Design review of a nanobody against a Selenomonas glutaredoxin domain-containing protein

The target was a glutaredoxin domain-containing protein from Selenomonas, possibly a single domain of it: MKKLTMIVMQGCPYCAAAKRAVKELKAEQAVYAPLVVEELEDGSAAAQAYGKDYYYVPSIFIEGEKCFEAQPGQSDAVIKQAVARAFDRALRD

The starting binder was a 115-residue nanobody: QVQLVESGGALVQPGGSLRLSCAASGFTVSGKRSRWYRQAPGKEREWVAGMDSERGYISYEDSVKGRFTISRDDARNTVYLQMNSLKPEDTAVYYCNVKYKDNYWGQGTQVTVSS

This is the structural model for those sequences.
Amino acid sequence: MKKLTMIVMQGCPYCAAAKRAVKELKAEQAVYAPLVVEELEDGSAAAQAYGKDYYYVPSIFIEGEKCFEAQPGQSDAVIKQAVARAFDRALRD
Amino acid sequence: QVQLVESGGALVQPGGSLRLSCAASGFTVSGKRSRWYRQAPGKEREWVAGMDSERGYISYEDSVKGRFTISRDDARNTVYLQMNSLKPEDTAVYYCNVKYKDNYWGQGTQVTVSS
């Protein structure tokens, strides 16, 4: 089980949707509950290690490898599906 | 050479107003994600306001909502923060952030709200 890192930004509704998706998925499926999702603020010192690998937020990394970067116009449902795919990938490893 | 330079910080009395400017050089701010942060002594830097015209939102931290306005003047390549009804708790160094390829930060401008 690998740690997930989600680059987020305060005030971003797409990031709010991703945070909500994390909470919902963990409540809906017990297998997701123990997954660790670290949230880093875009522009923080901690997020600088990822700074050249994303532009849009939320962006999801699994041990340094990007598996999702939100695009303009994506719906809450698309974002939730992407979080679920990232969760499934983190469980495989 | 990419650079952001904040200006407009001053000492003001409670209830006063200030407009902060963030002048960009080396790239255009139009279409880029722009944010204002602030840091009070002994505290962590906190987000204040942000705008992202590509994704169609402007948002504010709850304590400044209705008092602060973020805006942008593309002709001057400058991001603004209009601050009204200032309170002592607004005292901080204010930082501009613009996302181009990476996050770019200005040096900060001091705002002090005190009688």

The site lay mostly on target loops: M9 to Y14, an acidic stretch from E41 to G43, and K52 followed by the aromatic run Y54 to Y56. Numbering is sequential along each chain and follows no antibody scheme. All structures and binding outcomes were computed, and none was tested experimentally. Each variant was built on the best design so far, called the baseline, which changed only where stated.

1. The replacements were R to Y at positions 33 (CDR1) and 55 (CDR2), and N to D at position 103 (CDR3). R33 had formed a salt bridge and N103 a hydrogen bond with target D42, while R55 lay against target Y14 and Y56. Against the baseline, this variant lost heavily on predicted affinity. No reliable pose emerged; removing a positive charge and adding a negative one near target D42 may have contributed.

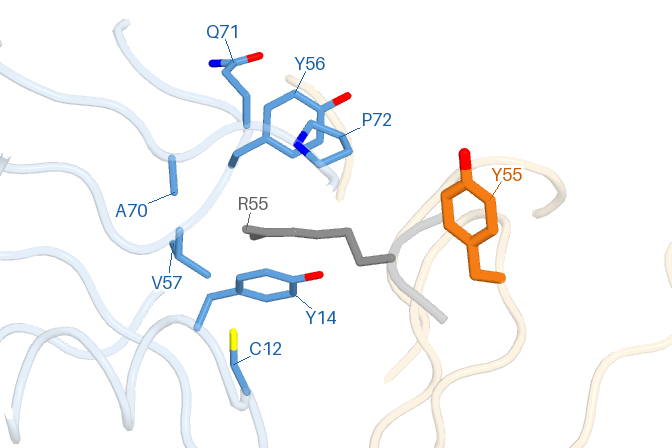
R to Y at position 55, overlaid on the baseline pose near target Y14 and Y56, with the old side chain gray, the new orange and target residues blue. In every panel, a dashed line is a polar contact in that particular model; the description keeps to bonds found in a majority of the models.

2. This variant combined S to R at position 59, D to K at position 102 and N to I at position 103. S59 had hydrogen-bonded to the target G11 backbone, D102 touched target K52, and N103 bonded to target D42. Once these were introduced, the modeled interaction weakened sharply. The binder's placement became uncertain, perhaps partly because isoleucine cannot supply asparagine's side-chain hydrogen bond.

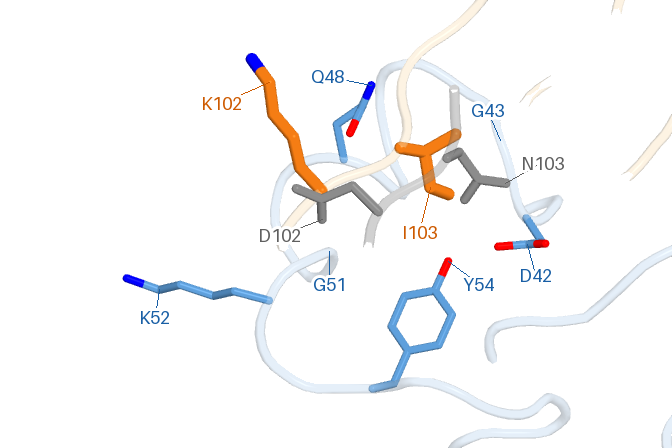
N to I at position 103 and D to K at position 102, near target D42 and K52.

3. CDR3 received K to E at position 101 and D to L at position 102. K101 had grazed target G51 and Y54, and D102 had rested on target K52. According to the model, the pair likely enhanced binding, and it became the baseline. E101 formed a salt bridge with target K52, L102 covered target G51 and K52, and binder K99 gained contact with target Y54. Either charge pairing or nonpolar packing could have helped.

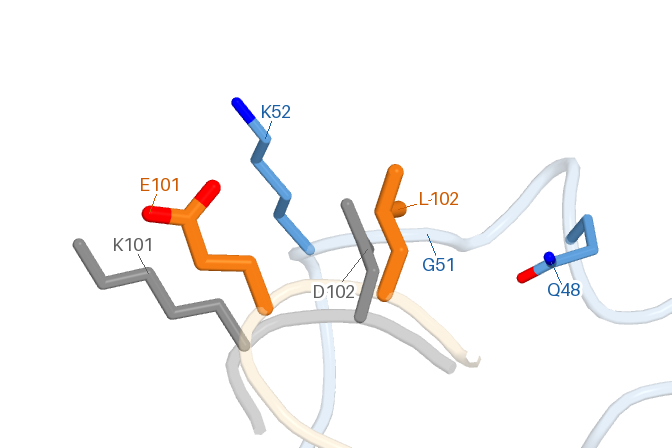
K to E at position 101 and D to L at position 102, beside target G51 and K52.

4. The sole replacement was E to R at position 54 in CDR2, where glutamate had hydrogen-bonded to target Y56. The prediction was that binding would be severely compromised. No dependable pose was found. Arginine may have been unwelcome in this setting, directly beside the positive charge of binder R55.

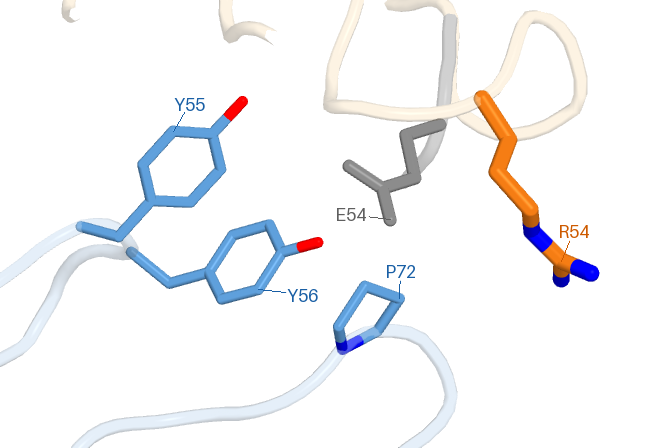
E to R at position 54, near target Y55, Y56 and P72.

5. R to W at position 35 came with K to V at position 99. R35 had paired with target D42, and K99 had hydrogen-bonded to the backbone of target G51 and Y54. Placed in the baseline, they shifted computed binding very unfavorably. The complex was unresolved. Tryptophan may have been too bulky, or valine may have cost the bonds made by lysine's long side chain.

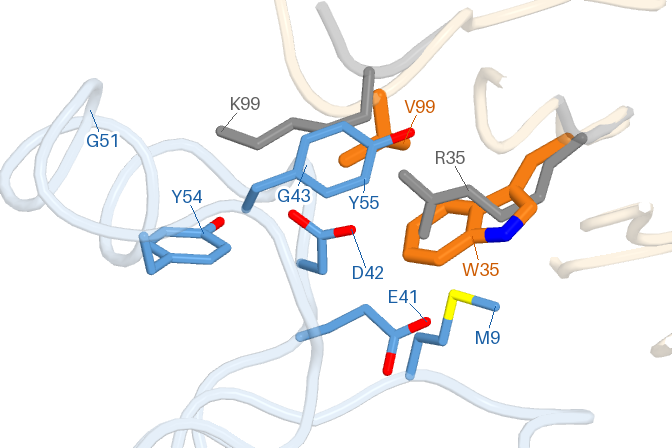
R to W at position 35 and K to V at position 99, overlaid on the baseline pose near target D42 and Y54.

6. Next came R to K at position 55 and Y to L at position 100. R55 had contacted target Y14, Y56, P72 and the V57 backbone, while Y100 only brushed target Y55. Predicted binding went down steeply. With no trustworthy pose, the cause remained unclear, but conserving the charge at position 55 did not protect this pair.

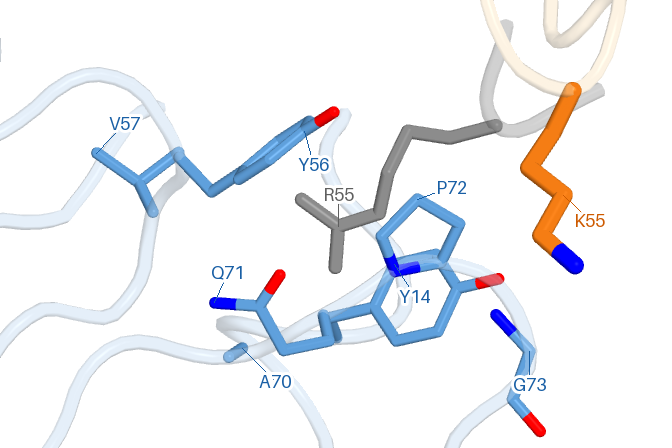
R to K at position 55, overlaid on the baseline pose near target Y14, Y56 and V57.

7. The replacements were R to L at position 55, N to H at position 97 and E to P at position 101. R55 had lain against target Y14 and Y56, N97 had skimmed target G43, and E101 had paired with target K52. The variant lost badly to the baseline on modeled affinity. It could not be placed reliably; proline might have distorted CDR3, though no replacement was isolated.

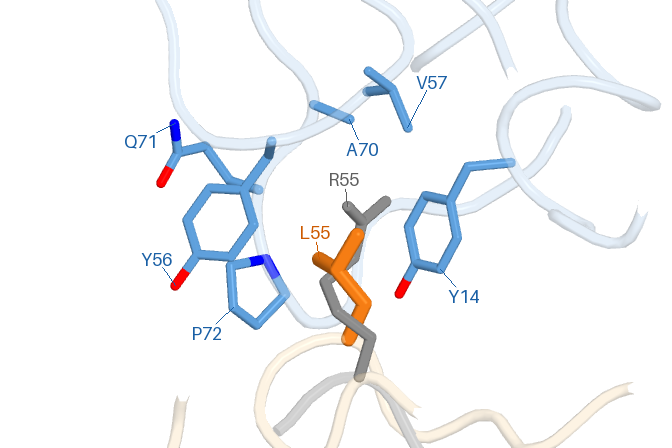
R to L at position 55, among target Y14, Y56 and P72.

8. Three arginines changed: R to N at position 33, R to S at position 35 and R to K at position 55. The first two had formed salt bridges with target D42, and the third had bonded to the target V57 backbone. With these introduced, the computed interaction weakened greatly. No convincing pose remained, possibly because target D42 was left without a positive partner.

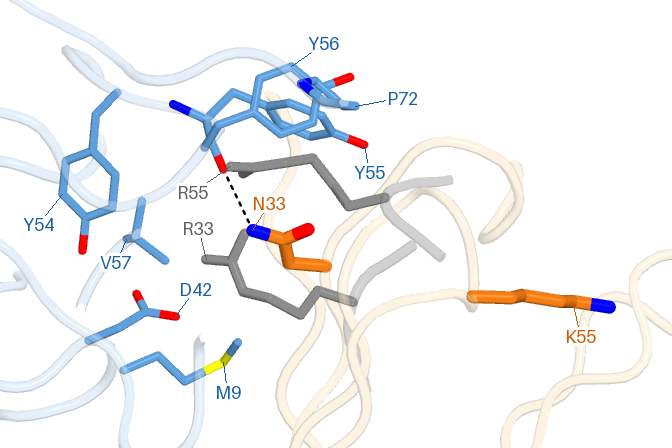
R to N at position 33 and R to K at position 55, near target D42 and Y56.

9. Y to D at position 100 was tried alone, at a CDR3 residue that had scarcely reached target Y55. By the model's account, it likely diminished binding severely. The pose was uncertain, and so slight a contact did not explain the loss. The tyrosine may have supported the loop's shape.

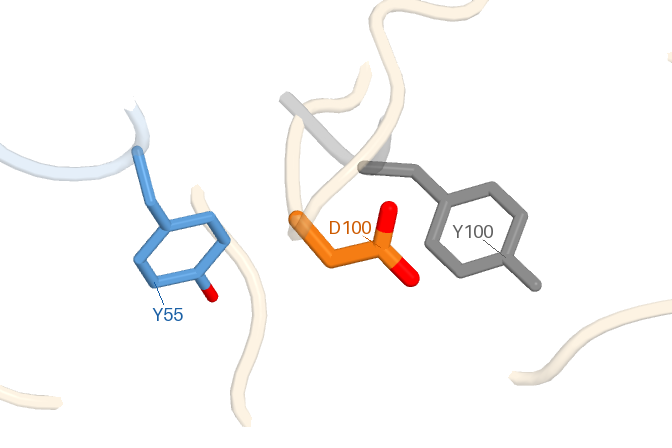
Y to D at position 100, beside target Y55.

10. This variant paired G to I at position 31 with R to I at position 55. G31 had grazed target Y55, while R55 had contacted target Y14, Y56, V57 and P72. Binding was expected to be badly compromised. I31 found no stable contact, and I55 kept target Y14 and P72 but lost Y56 and the V57 bond. Branched isoleucine may have lacked reach, although binder R33 also lost contacts near the CDR1 replacement.

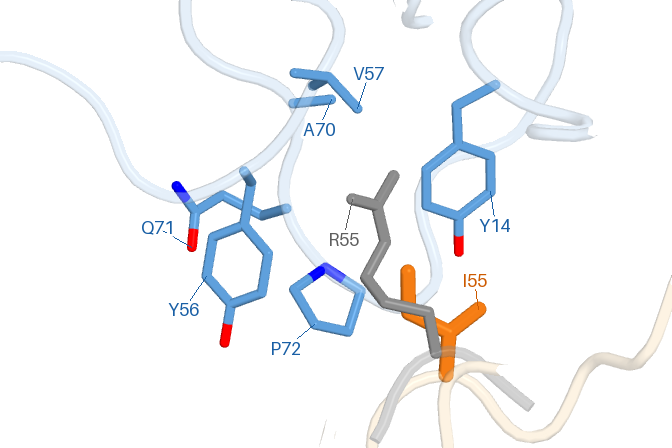
R to I at position 55, near target Y14, Y56 and P72.

11. R to I at position 33 accompanied S to Y at position 59. R33 had engaged target M9, D42 and Y55, and S59 had bonded to target G11. Together they moved predicted binding far in the unfavorable direction. I33 still met target Y55 but lost the salt bridge, while Y59 traded its hydrogen bond for packing against target M9, G11 and C12. That packing apparently could not repay the lost polar interactions.

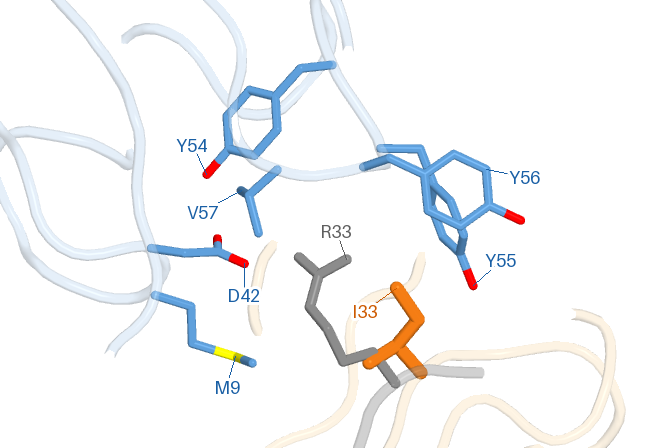
R to I at position 33, near target M9, D42 and Y55.

12. E to K at position 101 restored the original residue where glutamate had paired with target K52. Modeled binding stayed about level, and the baseline kept E101. Lysine only brushed target G51, K52 and Y54. The salt bridge therefore seemed dispensable, pointing to L102 as the main source of the gain in variant 3.

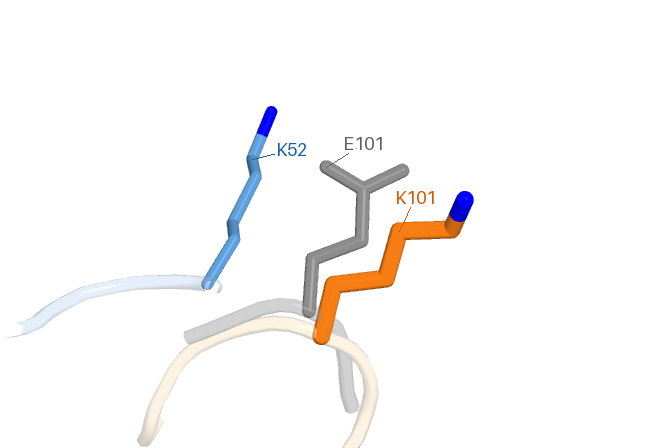
E to K at position 101, beside target K52.

13. R to V at position 35 replaced a CDR1 residue that had touched target M9 and held target D42 by a salt bridge and a hydrogen bond. The variant won on predicted affinity and became the baseline. V35 hardly reached target M9, but binder Y37 and W47 gained hydrogen bonds to the backbone of target D42 and Q10, respectively. A smaller side chain may have let the framework settle closer while binder R33 still balanced the acidic charge.

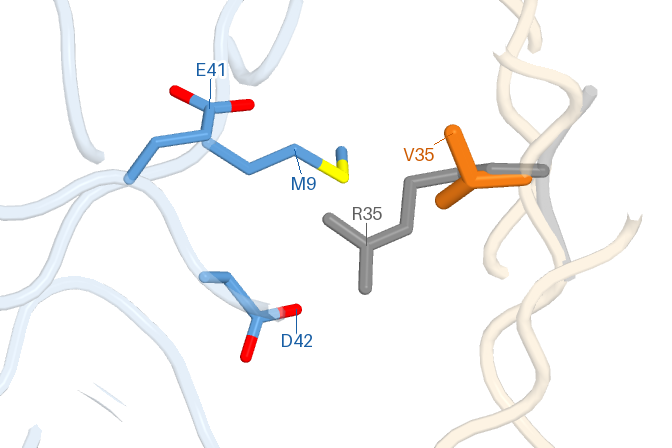
R to V at position 35, near target M9, E41 and D42.

14. CDR2 received D to E at position 52, E to R at position 54 and R to M at position 55. D52 had lacked a stable contact, E54 had bonded to target Y56, and R55 had engaged target Y14, Y56, V57 and P72. Once these were in place, the modeled interaction strengthened greatly, and all were carried forward. The longer E52 hydrogen-bonded to target Y55, R54 lay against target Y56, and flexible M55 gave up the target V57 bond but extended its packing to A70 and Q71. R54 had fared poorly alone, so its new neighbors probably accommodated it, perhaps by removing the adjacent positive charge.

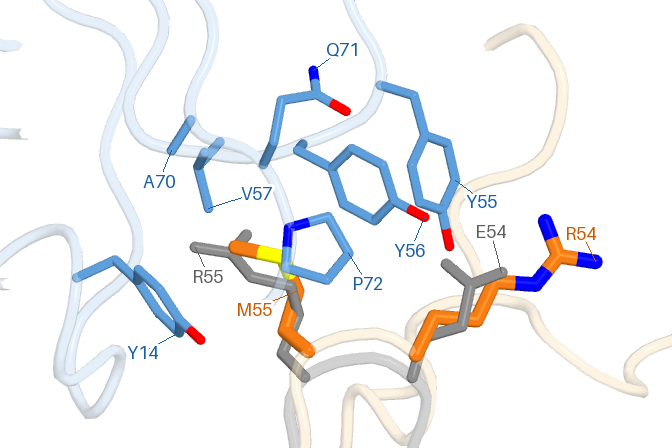
R to M at position 55 and E to R at position 54, near target Y14, Y56 and P72.

15. L to Y at position 102 put an aromatic ring where leucine had covered target G51 and K52. The model suggested essentially no effect on binding, and L102 stayed. Tyrosine covered the same residues, and binder N103 gained a hydrogen bond to target Y54. Either side chain apparently offered enough packing surface.

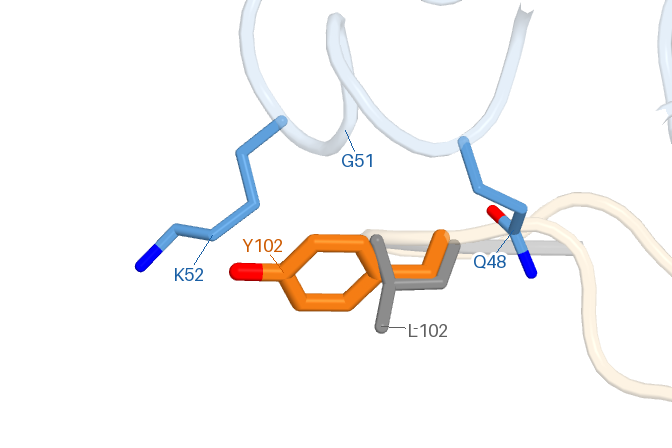
L to Y at position 102, beside target Q48, G51 and K52.

16. The replacements were V to G at position 35, K to L at position 99 and N to Q at position 103. V35 had grazed target M9, K99 had bonded to target G51 and Y54, and N103 to target D42, G43 and Q48. Binding was predicted to suffer severely. No reliable pose emerged. Leucine lacks lysine's hydrogen-bonding amine, glutamine may have overreached, and glycine could have loosened the fold.

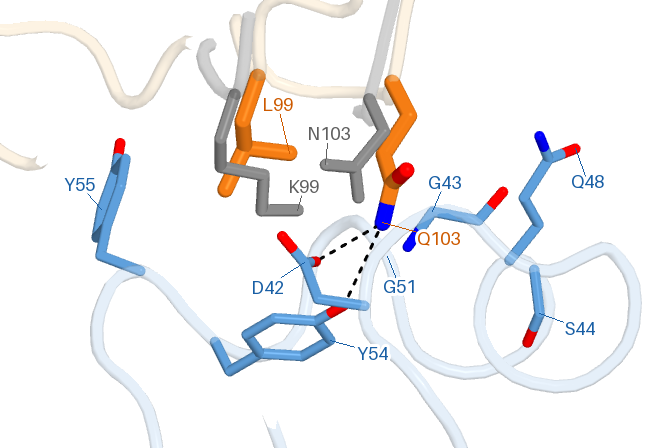
N to Q at position 103 and K to L at position 99, near target D42, G51 and Y54.

17. R to V at position 33 was combined with M to A at position 55. R33 had paired with target D42, and M55 had spread across target Y14, Y56 and A70 to P72. In the baseline, these shifted computed binding sharply for the worse. The binder's position was unresolved, but the short side chains presumably sacrificed the salt bridge and much of the packing.

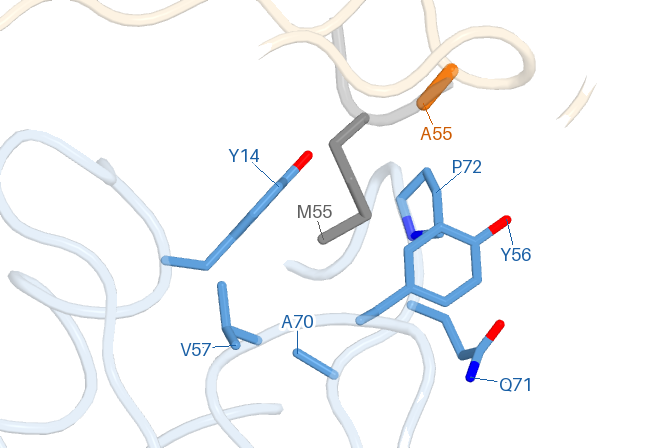
M to A at position 55, among target Y14, Y56 and P72.

18. This variant carried M to R at position 55, Y to V at position 57 and N to D at position 97. M55 had lain between target Y14 and P72, Y57 had covered target M9 and C12 to Y14, and N97 had skimmed target G43. Expected binding fell a long way. No pose was dependable; lost packing or a new negative charge near the target's acidic stretch could have contributed.

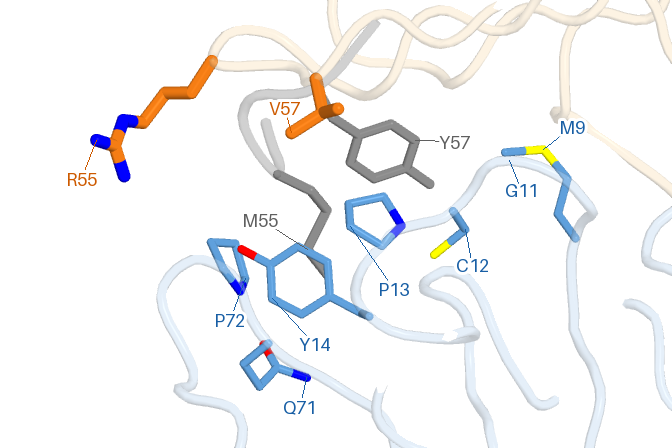
M to R at position 55 and Y to V at position 57, overlaid on the baseline pose near target P13, Y14 and P72.

The best design overall was variant 14: QVQLVESGGALVQPGGSLRLSCAASGFTVSGKRSVWYRQAPGKEREWVAGMESRMGYISYEDSVKGRFTISRDDARNTVYLQMNSLKPEDTAVYYCNVKYELNYWGQGTQVTVSS

It differed from the start by V35, E52, R54, M55, E101 and L102, and was predicted to bind far better, with a confidently modeled interface.

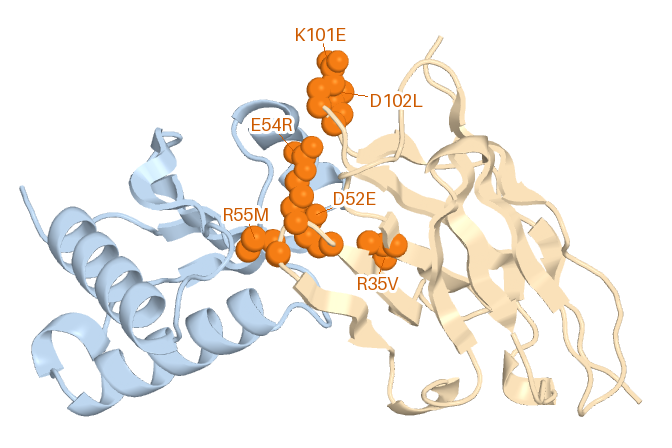
The final complex, with the target pale blue, the binder pale orange and side chains that differ from the start as orange spheres.

The predictions favored polar partners for the target's acidic stretch and exposed backbone: binder R33 and N103 at target D42, binder Y37 at target E41, and binder K99 at target G51 and Y54. They favored aromatic cover from binder W47 and Y57 over the target's M9 to Y14 loop, and the binder's E52, R54 and flexible, nonpolar M55 as a set around the target tyrosines. Most of these assignments rested on contacts and combined replacements. Single replacements supported a compact valine at binder position 35, leucine or tyrosine at 102, and either charge at 101.

The predictions disfavored variants that removed binder R33, K99 or N103, put short or branched residues at position 55, or introduced R54 without its accompanying CDR2 changes. They also argued for keeping binder Y100, despite its slight contact with the target.